# Reshaping an antibody interface against a bacterial HEPN domain protein

The target is a bacterial HEPN domain-containing protein, and the sequence shown may be just one domain of it.

Target sequence: MSLEESERKELISYRLDEARETIADVQLLIDNDRLRAAVNRIYYGMFYSLLALGLAYQFETSKHQQLLGWFNKNFIHEGLIDPKFGKIINKASNRRTQGDYESYVEFNKEVILEMFVEMQEFISEIERCLNQE

The site combines several helices, the loop from His77 to Asp82, and the end of the chain at Gln132 and Glu133. The binder is an antibody Fv.

Starting design: VH: QVQLVQSGAEVKKPGASVKVSCKASGYNTFLQAYHWVRQAPGQGLEWMGRISLYYGNTKYAPRLQDRVTMTRDTSTSTVYMELSSLRSEDTAVYYCARSDGIGPGPGGYWGQGTTVTVSS VL: DVVMTQSPLSLPVTLGQPASISCKSSQSLLDSQGDNDLNWFQQRPGQSPRRLIYEASNRASGVPDRFSGSGSGTDFTLKISRVEAEDVGVYYCMQSLSTTKTFGQGTRLEIK

Here is the predicted structure of the unmutated complex.
């Protein structure tokens, strides 16, 4: 294993750790009725796991739209990852940036708990895919 | 080093079937698509289809979908392409190629090719 | 199916001179991200193909700077700024917009 490959594997592990830490953050935020903040962290946890996936394929970007586009084009549309995971992160991204944020209706806790389950499924699937190496 | 090693040359009669293997090794082999591309003598490249090693799901070229079957064995990181009801026009070199995550489709990693000859 | 049409099919070139290959698709290759899903492959004599260009204009790793891709929508071009002996071979465009990939007919580049 080259030095660059070793460094890349360490960065992948770091990004997966960030994703896992975000799961704990979401639990804490939900427990304290910080539902808007929980929605934000649900998205970012999945985003960090996609940064890890990008590193495994030597694809790096700080732009959310580029990372999501890359994931959808190369993994979802090509059948490499179950399309439900594309729907999960696209929905979460939309709630972070537009649409539902402008609603005056408070976030429904039941919906957020469902999103939290989806987040954990998403991160777990990315981890499982990366650990097959 | 990423490497794709294909099974050896085959000679078949019309109406028979052929099954070509492609064993993947090296970095990041599992969450990849493996494409089959064939090339008749003196002719261009024809995409036949692809299979995901991880999920096993397939997509076939419409022209071949009734005769081609792709399978895989995750424990050996091997993908297979079987073409049935062989005709003389199926004489070709058959390549497997791996996706590379920079774009959909066959990427920069190709097997050495397997020559299949269909003759009476 | 997306039909890919290359021209010319045969391209004799003098060493050190530029070469240009055209590829036209039967429909736009522009994806929802604003990228053109057009690829160029090189097949040297007796060898397996390799990808040179992805997303119309991006060079794959290890591909020399003398190769460049351009174009958008339905019209695409591969250019070699100065042809070298090792560039002899057949060049294919391939669309990857569809889940069903299709190649052009190929362009044979030869040294005069």
């Amino acid at each position: 294993m080259s030095l660059e490959e070793s460094e890349r594997k360490e960065l992948i592990s770091y990004r997966l750790d960030e994703a896992r830490e975000t799961i704990a953050d979401v639990q804490l935020l939900i427990d304290n009725d910080r539902l808007r903040a929980a929605v934000n962290r649900i998205y970012y946890g999945m985003f960090y796991s996609l940064l890890a996936l990008g590193l495994a394929y030597q694809f790096e970007t700080s732009k959310h739209q580029q990372l999501l586009g890359w994931f959808n084009k190369n993994f979802i549309h090509e059948g490499l990852i179950d399309p439900k995971f594309g729907k999960i992160i696209n929905k979460a991204s939309n709630r972070r940036t537009q649409g539902d944020y402008e609603s005056y209706v408070e976030f429904n806790k039941e919906v957020i708990l469902e999103m939290f389950v989806e987040m954990q499924e998403f991160i777990s699937e990315i981890e499982r895919c990366l650990n097959q190496e | 080093q990423v490497q794709l090693v294909q099974s050896g040359a085959e000679v078949k009669k019309p109406g028979a079937s052929v099954k070509v293997s492609c064993k993947a090794s090296g970095y990041n082999t599992f969450l990849q698509a493996y494409h089959w591309v064939r090339q008749a003598p003196g002719q261009g490249l024809e995409w036949m289809g692809r299979i995901s090693l991880y999920y096993g799901n397939t997509k076939y070229a419409p022209r071949l979908q009734d005769r081609v079957t792709m399978t895989r064995d995750t424990s050996t990181s091997t993908v297979y392409m079987e073409l049935s009801s062989l005709r003389s026009e199926d004489t070709a070199v058959y390549y497997c190629a791996r996706s590379d995550g920079i774009g959909p489709g066959p990427g920069g990693y190709w097997g050495q090719g397997t020559t299949v000859t269909v003759s009476s | 199916d997306v039909v890919m049409t290359q021209s010319p099919l045969s391209l004799p070139v003098t060493l050190g001179q530029p070469a240009s290959i055209s590829c036209k698709s039967s429909q736009s290759l522009l994806d929802s991200q604003g990228d053109n899903d057009l690829n160029w492959f090189q097949q040297r004599p007796g060898q397996s193909p390799r990808r040179l260009i992805y997303e119309a204009s991006n060079r794959a790793s290890g591909v020399p700077d003398r190769f460049s891709g351009s174009g958008s929508g339905t019209d695409f071009t591969l250019k070699i700024s100065r042809v070298e002996a090792e560039d002899v071979g057949v060049y294919y465009c391939m669309q990857s917009l569809s889940t069903t990939k299709t190649f052009g007919q190929g362009t044979r580049l030869e040294i005069k």

Antibody residues carry the prefix VH or VL, and unprefixed residues belong to the target. Numbering runs sequentially along each chain. All structures and binding effects described here are computed, not measured. Each round is compared with the working design, the best one so far.

## Round 1: VH Gln32Arg

What happens when a glutamine in CDR-H1 becomes a longer, positively charged arginine? Predicted binding is weaker, and the starting design stays.

Both side chains rest against Tyr57, but nearby VH Asn28 loses its own contact with that residue. The extra length may disturb the loop without adding anything useful.

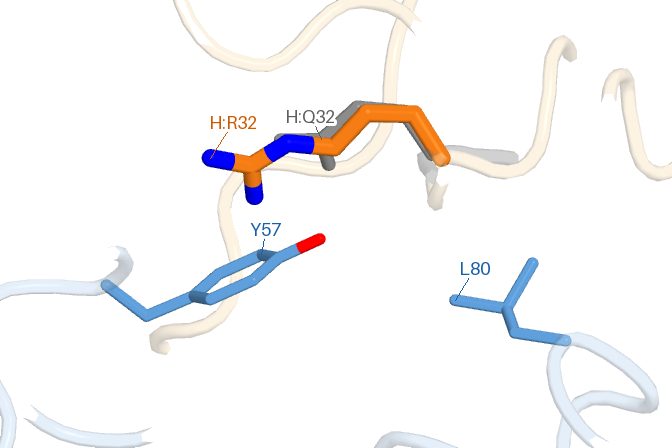
VH Gln32Arg beside Tyr57 and Leu80, with the old side chain gray, the new one orange and target residues blue. These views use one predicted model apiece and draw its polar contacts as dashes; some don't hold up in repeat predictions, and the text doesn't count them.

## Round 2: VH Phe30Thr and VL Lys101Arg

How does the design respond to threonine in place of an aromatic ring, together with arginine in place of lysine? It is expected to be a much weaker binder, so neither substitution is kept.

Beforehand, VH Phe30 lies against Gln132 and hydrogen-bonds through its backbone to Glu133, while VL Lys101 forms a salt bridge with Glu78. The variant cannot be placed reliably on the target, so its contacts offer no explanation.

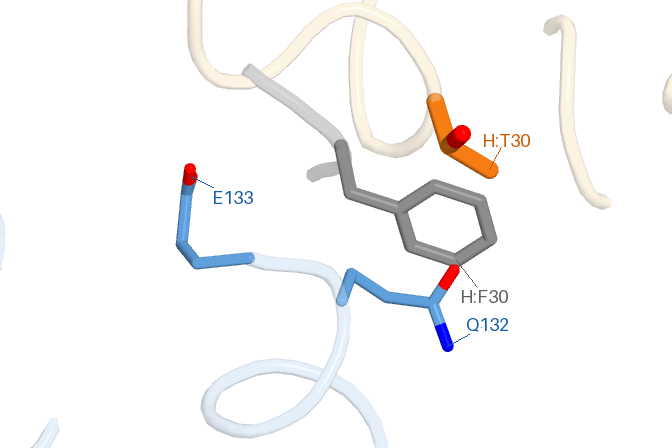
VH Phe30Thr with Gln132 and Glu133.

## Round 3: VH Thr29Val and VH Gly103Ala

Does it matter if a hydroxyl becomes a methyl in CDR-H1 and a glycine gains a methyl in CDR-H3? The pair is computed to be favorable and enters the working design.

Both positions keep their backbone hydrogen bonds, VH Val29 to Glu133 and VH Ala103 to Asn74, while VH Tyr54 loses contact with Cys129. These contacts do not explain the gain. Alanine may steady its loop, but neither substitution can be credited alone.

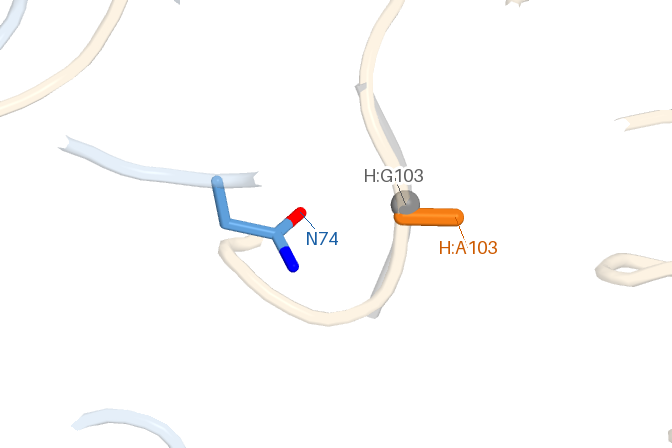
VH Gly103Ala beside Asn74.

## Round 4: VH Gln32Asn

What if the amide facing Tyr57 is shortened by one methylene? This is expected to enhance affinity, and VH Asn32 is carried forward.

Asparagine still touches Tyr57. Meanwhile, the backbone of VH Leu31 gains a hydrogen bond to Glu133, and VH Tyr54 returns to Cys129. Set beside the arginine result, this suggests that a compact side chain lets the loop settle against the target.

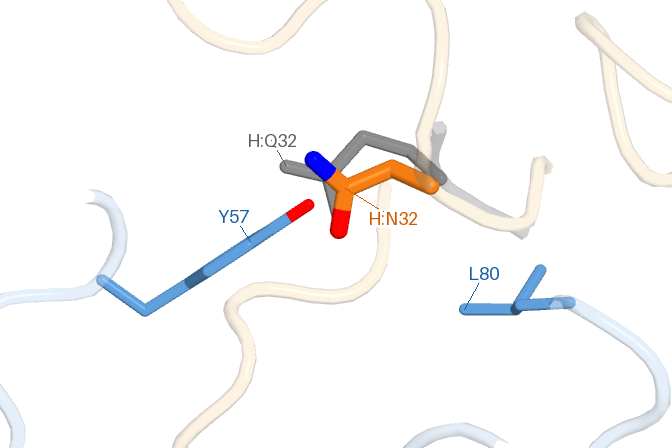
VH Gln32Asn with Tyr57 and Leu80.

## Round 5: VH Asn28Asp and VH Tyr55Phe

What follows from turning an amide into an acid while removing a tyrosine hydroxyl? Predicted binding is about the same, and the working design stands.

VH Asn28 touches Tyr57 and hydrogen-bonds with Ala56 and Glu133, whereas aspartate only grazes Gln132. VH Phe55 gives up the hydrogen bond to Glu125 but extends its packing from Leu80 and Ile81 to Asp82 and Pro83. VH Tyr54 picks up Glu125, while CDR-H1 loses further bonds to Glu133. Gains and losses may cancel.

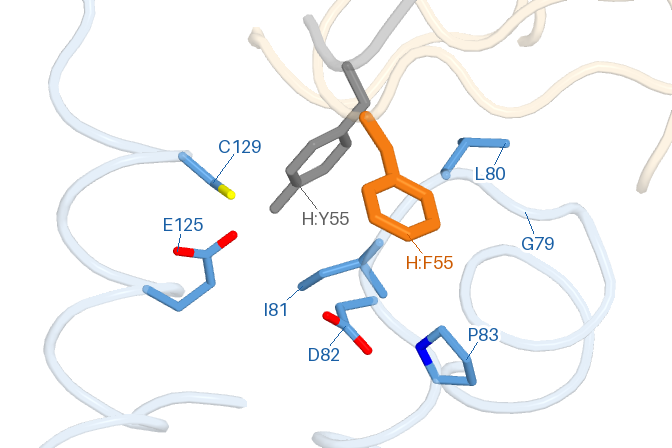
VH Tyr55Phe with the stretch from Gly79 to Pro83, Glu125 and Cys129.

## Round 6: VH Asn32Tyr

How does an aromatic ring fare opposite Tyr57? The variant is predicted to bind much more weakly, so asparagine remains.

Tyrosine also contacts Tyr57, but VH Asn28 loses its hold on Ala56 and Tyr57, and VH Val29 loses its backbone bond to Glu133. New contacts elsewhere apparently do not compensate. As with arginine, bulk here seems to displace the neighboring residues.

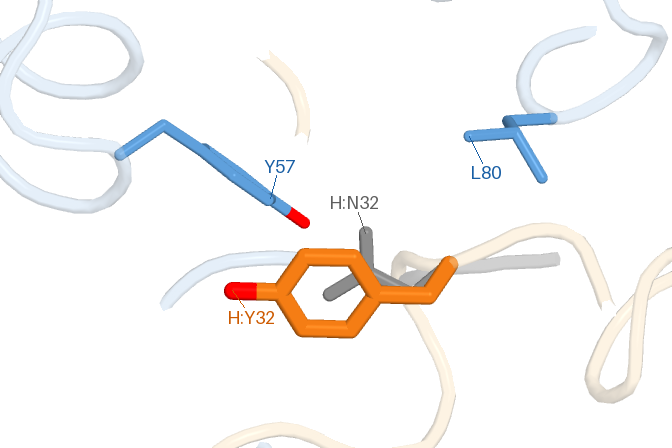
VH Asn32Tyr beside Tyr57 and Leu80.

## Round 7: VH Asp100Val and VL Asp35Trp

What comes of exchanging two aspartates for hydrophobic residues? The exchange is computed to be strongly unfavorable and is dropped.

VH Asp100 only brushes Tyr57, and valine finds no lasting contact. VL Trp35 leans on Lys73 where aspartate forms a salt bridge, and CDR-H1 loses contacts with Tyr57 and Glu133. Losing the charge pair is a plausible cost, though the valine may also contribute.

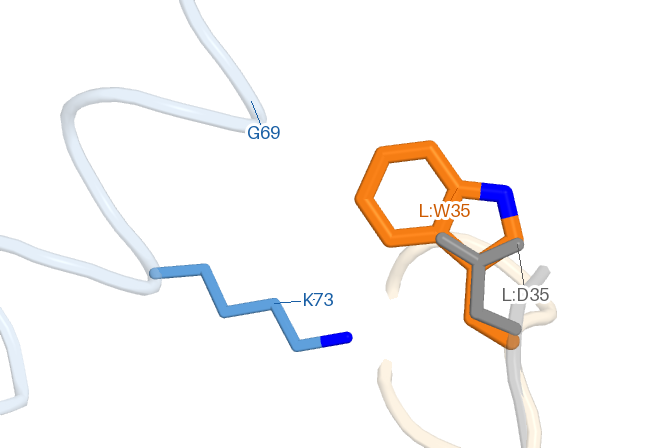
VL Asp35Trp with Gly69 and Lys73.

## Round 8: VH Asn57Leu

What does leucine do in place of a similarly sized asparagine in CDR-H2? It is expected to reduce affinity, and the asparagine stays.

VH Asn57 hydrogen-bonds to the backbone of Gly79, which leucine can only lie against. VH Arg50 and VH Ser52 gain bonds to the same loop, but CDR-H1 loses contacts with Ala56 and Tyr57. The target's backbone here probably suits a polar partner.

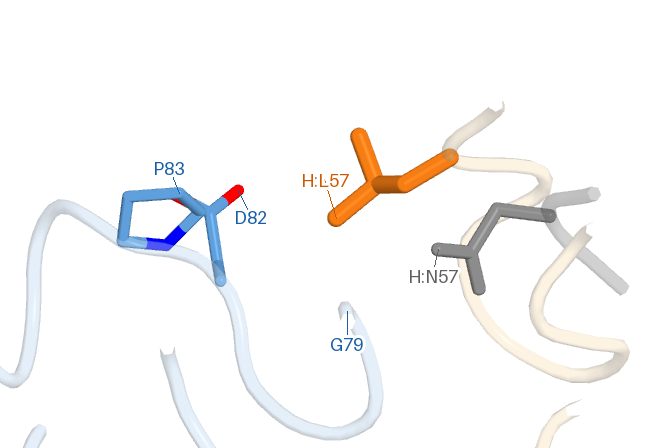
VH Asn57Leu near Gly79, Asp82 and Pro83.

## Round 9: VH Phe30Val

What is the effect of trimming this ring to a small, branched side chain? Predicted binding is essentially unchanged, and the working design keeps phenylalanine.

Valine retains Gln132 and trades Glu133 for Cys129. VH Asn28 loses its contacts, while other CDR-H1 residues gain packing against Leu53, Tyr57 and Leu80. The loop seems able to accommodate valine by rearranging.

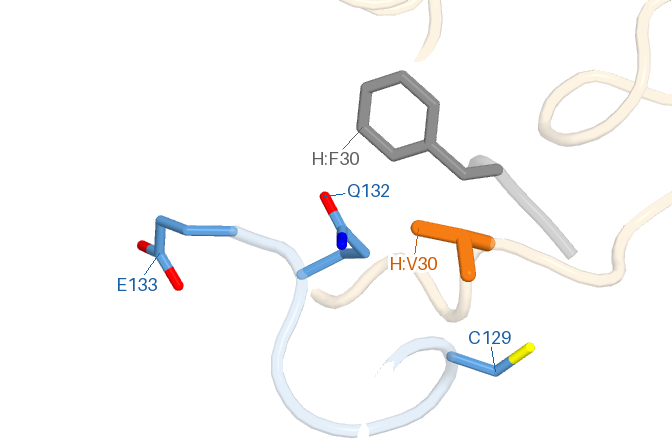
VH Phe30Val with Cys129, Gln132 and Glu133.

## Round 10: VH Pro104Ser and VL Lys101His

What if Glu78 faces serine and histidine instead of proline and lysine? Predicted binding is far weaker, and both substitutions are set aside.

Serine hydrogen-bonds to Glu78 but gives up proline's packing against Lys73 and Glu78. Histidine, shorter than lysine and usually neutral, scarcely reaches Glu78, so the salt bridge disappears. Lost charge pairing, a looser CDR-H3 or both could be responsible.

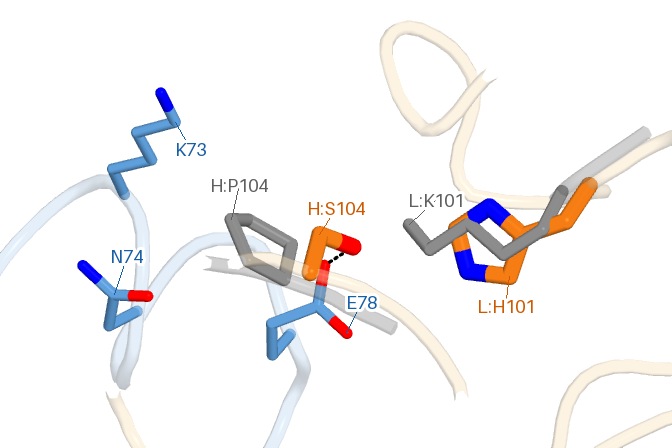
VH Pro104Ser and VL Lys101His with Lys73, Asn74 and Glu78.

## Round 11: VH Tyr54Gln

How does a flexible amide compare with this CDR-H2 tyrosine? The two are predicted to bind about equally well, so tyrosine is retained.

The tyrosine hydrogen-bonds to Arg128 and lies along Arg128, Cys129 and Gln132. Glutamine replaces all this with a hydrogen bond to Gln132, which suggests that the ring is dispensable when another polar contact is available.

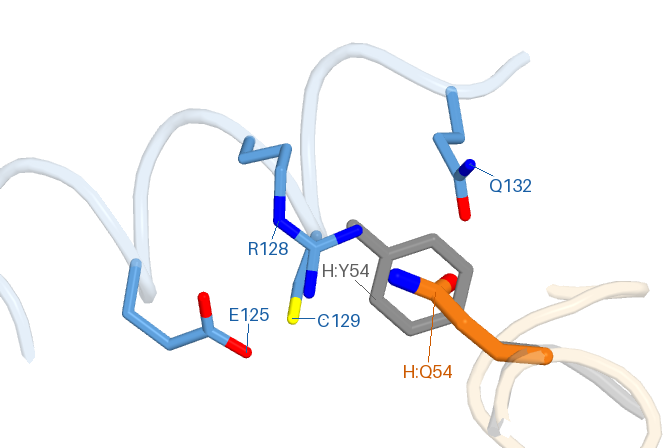
VH Tyr54Gln near Glu125, Arg128, Cys129 and Gln132.

## Round 12: VH Gly101Arg

What happens when a CDR-H3 glycine acquires a long, charged side chain? The result is expected to be a weaker binder, and glycine stays.

Arginine hydrogen-bonds to Tyr57 and touches both Tyr57 and Leu80. However, glycine's backbone bond to Trp70 is lost, as are the contacts of VH Asn28. Making room for the side chain may cost more than its new contacts return.

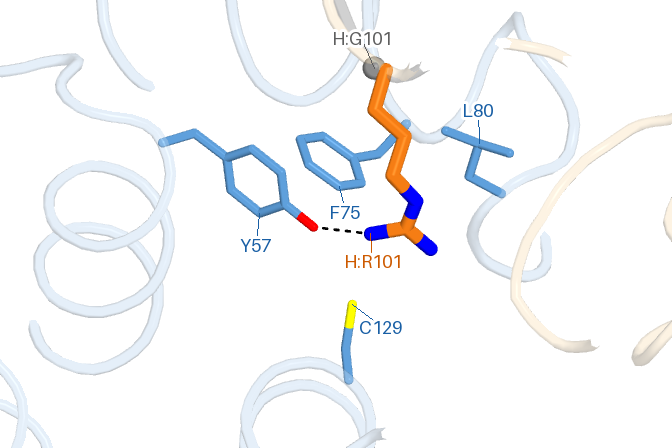
VH Gly101Arg with Tyr57, Phe75, Leu80 and Cys129, the old binder laid onto the new pose.

## Round 13: VH Leu31Lys and VL Glu55Trp

What about adding a charge in VH while replacing one with a ring in VL? This is expected to reduce affinity greatly and is not carried forward.

VH Leu31 sits among Phe75, Leu80, Ile81 and Cys129, and VL Glu55 forms a salt bridge with Lys73. No dependable binding arrangement emerges for the variant. Burying lysine in a hydrophobic patch and removing a charge pair could each be costly, but this round cannot separate them.

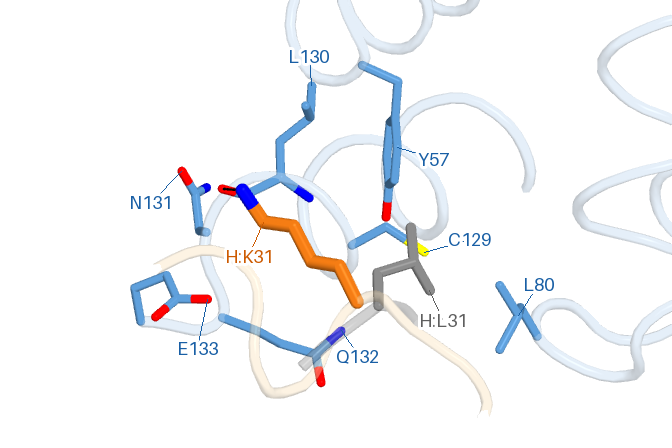
VH Leu31Lys with Tyr57, Leu80 and the stretch from Cys129 to Glu133.

## Round 14: VH Ala103Tyr and VL Asp37Thr

How do a larger residue by Asn74 and a neutral one by Lys73 fare together? They are computed to be unfavorable, leaving the working design as it is.

VH Tyr103 keeps alanine's backbone bond to Asn74 and adds no contact. VL Thr37 loses the salt bridge to Lys73 and has no stable partner. That loss is the visible suspect, although a cost from tyrosine's bulk cannot be excluded.

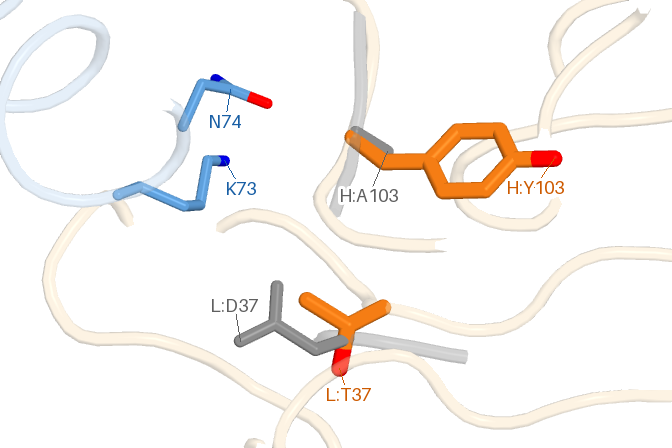
VH Ala103Tyr and VL Asp37Thr beside Lys73 and Asn74.

## Round 15: VH Tyr55Arg

What does arginine do in place of the tyrosine lying across Leu80 and Ile81? The variant is predicted to bind more tightly and becomes the working design.

Arginine preserves that packing, reaches Asp82 and hydrogen-bonds to the backbone of Gly79. VH Tyr54 takes over the bond to Glu125, while VH Leu31 loses its bond to Glu133. Phenylalanine, tried only alongside another substitution, packs similarly, so the advantage may lie in the bond to Gly79 or in positive charge near Asp82.

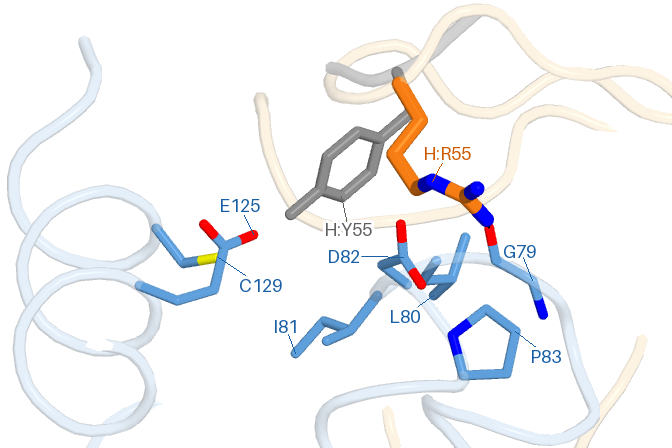
VH Tyr55Arg with the stretch from Gly79 to Pro83, Glu125 and Cys129.

## The resulting design: VH Thr29Val, Gln32Asn, Tyr55Arg and Gly103Ala

The best design overall combines these VH substitutions with an unchanged VL. It is predicted to bind much more tightly than the starting design, and its interface is modelled with confidence.

Final design: VH: QVQLVQSGAEVKKPGASVKVSCKASGYNVFLNAYHWVRQAPGQGLEWMGRISLYRGNTKYAPRLQDRVTMTRDTSTSTVYMELSSLRSEDTAVYYCARSDGIAPGPGGYWGQGTTVTVSS VL: DVVMTQSPLSLPVTLGQPASISCKSSQSLLDSQGDNDLNWFQQRPGQSPRRLIYEASNRASGVPDRFSGSGSGTDFTLKISRVEAEDVGVYYCMQSLSTTKTFGQGTRLEIK

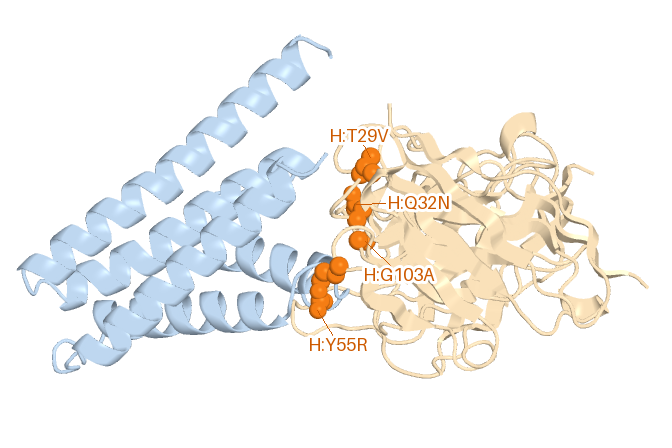
The final complex, with the target pale blue, the binder pale orange and side chains that differ from the start as orange spheres.

## What this target wants from a binder

In CDR-H1, the predictions favor hydrophobic VH Leu31 against Phe75, Leu80, Ile81 and Cys129, and a compact amide, VH Asn32, beside Tyr57. In CDR-H2, they favor hydrogen-bond donors facing the backbone of Gly79: VH Asn57 and VH Arg55, whose long side chain also covers Leu80 and Ile81. VH positions 30 and 54 are more accommodating, accepting valine and glutamine respectively.

In CDR-H3, the favored design uses small residues, VH Gly101 and VH Ala103, whose backbones bond to Trp70 and Asn74, followed by VH Pro104 against Lys73 and Glu78. The light chain supplies complementary charge, with VL Asp31, VL Asp35, VL Asp37 and VL Glu55 around Lys73, and VL Lys101 opposite Glu78.

The predictions argue against bulk at VH position 32, arginine at VH position 101 and leucine at VH position 57. They also disfavor designs that break the VL salt bridges or put a charge at VH position 31, although that evidence comes only from paired substitutions.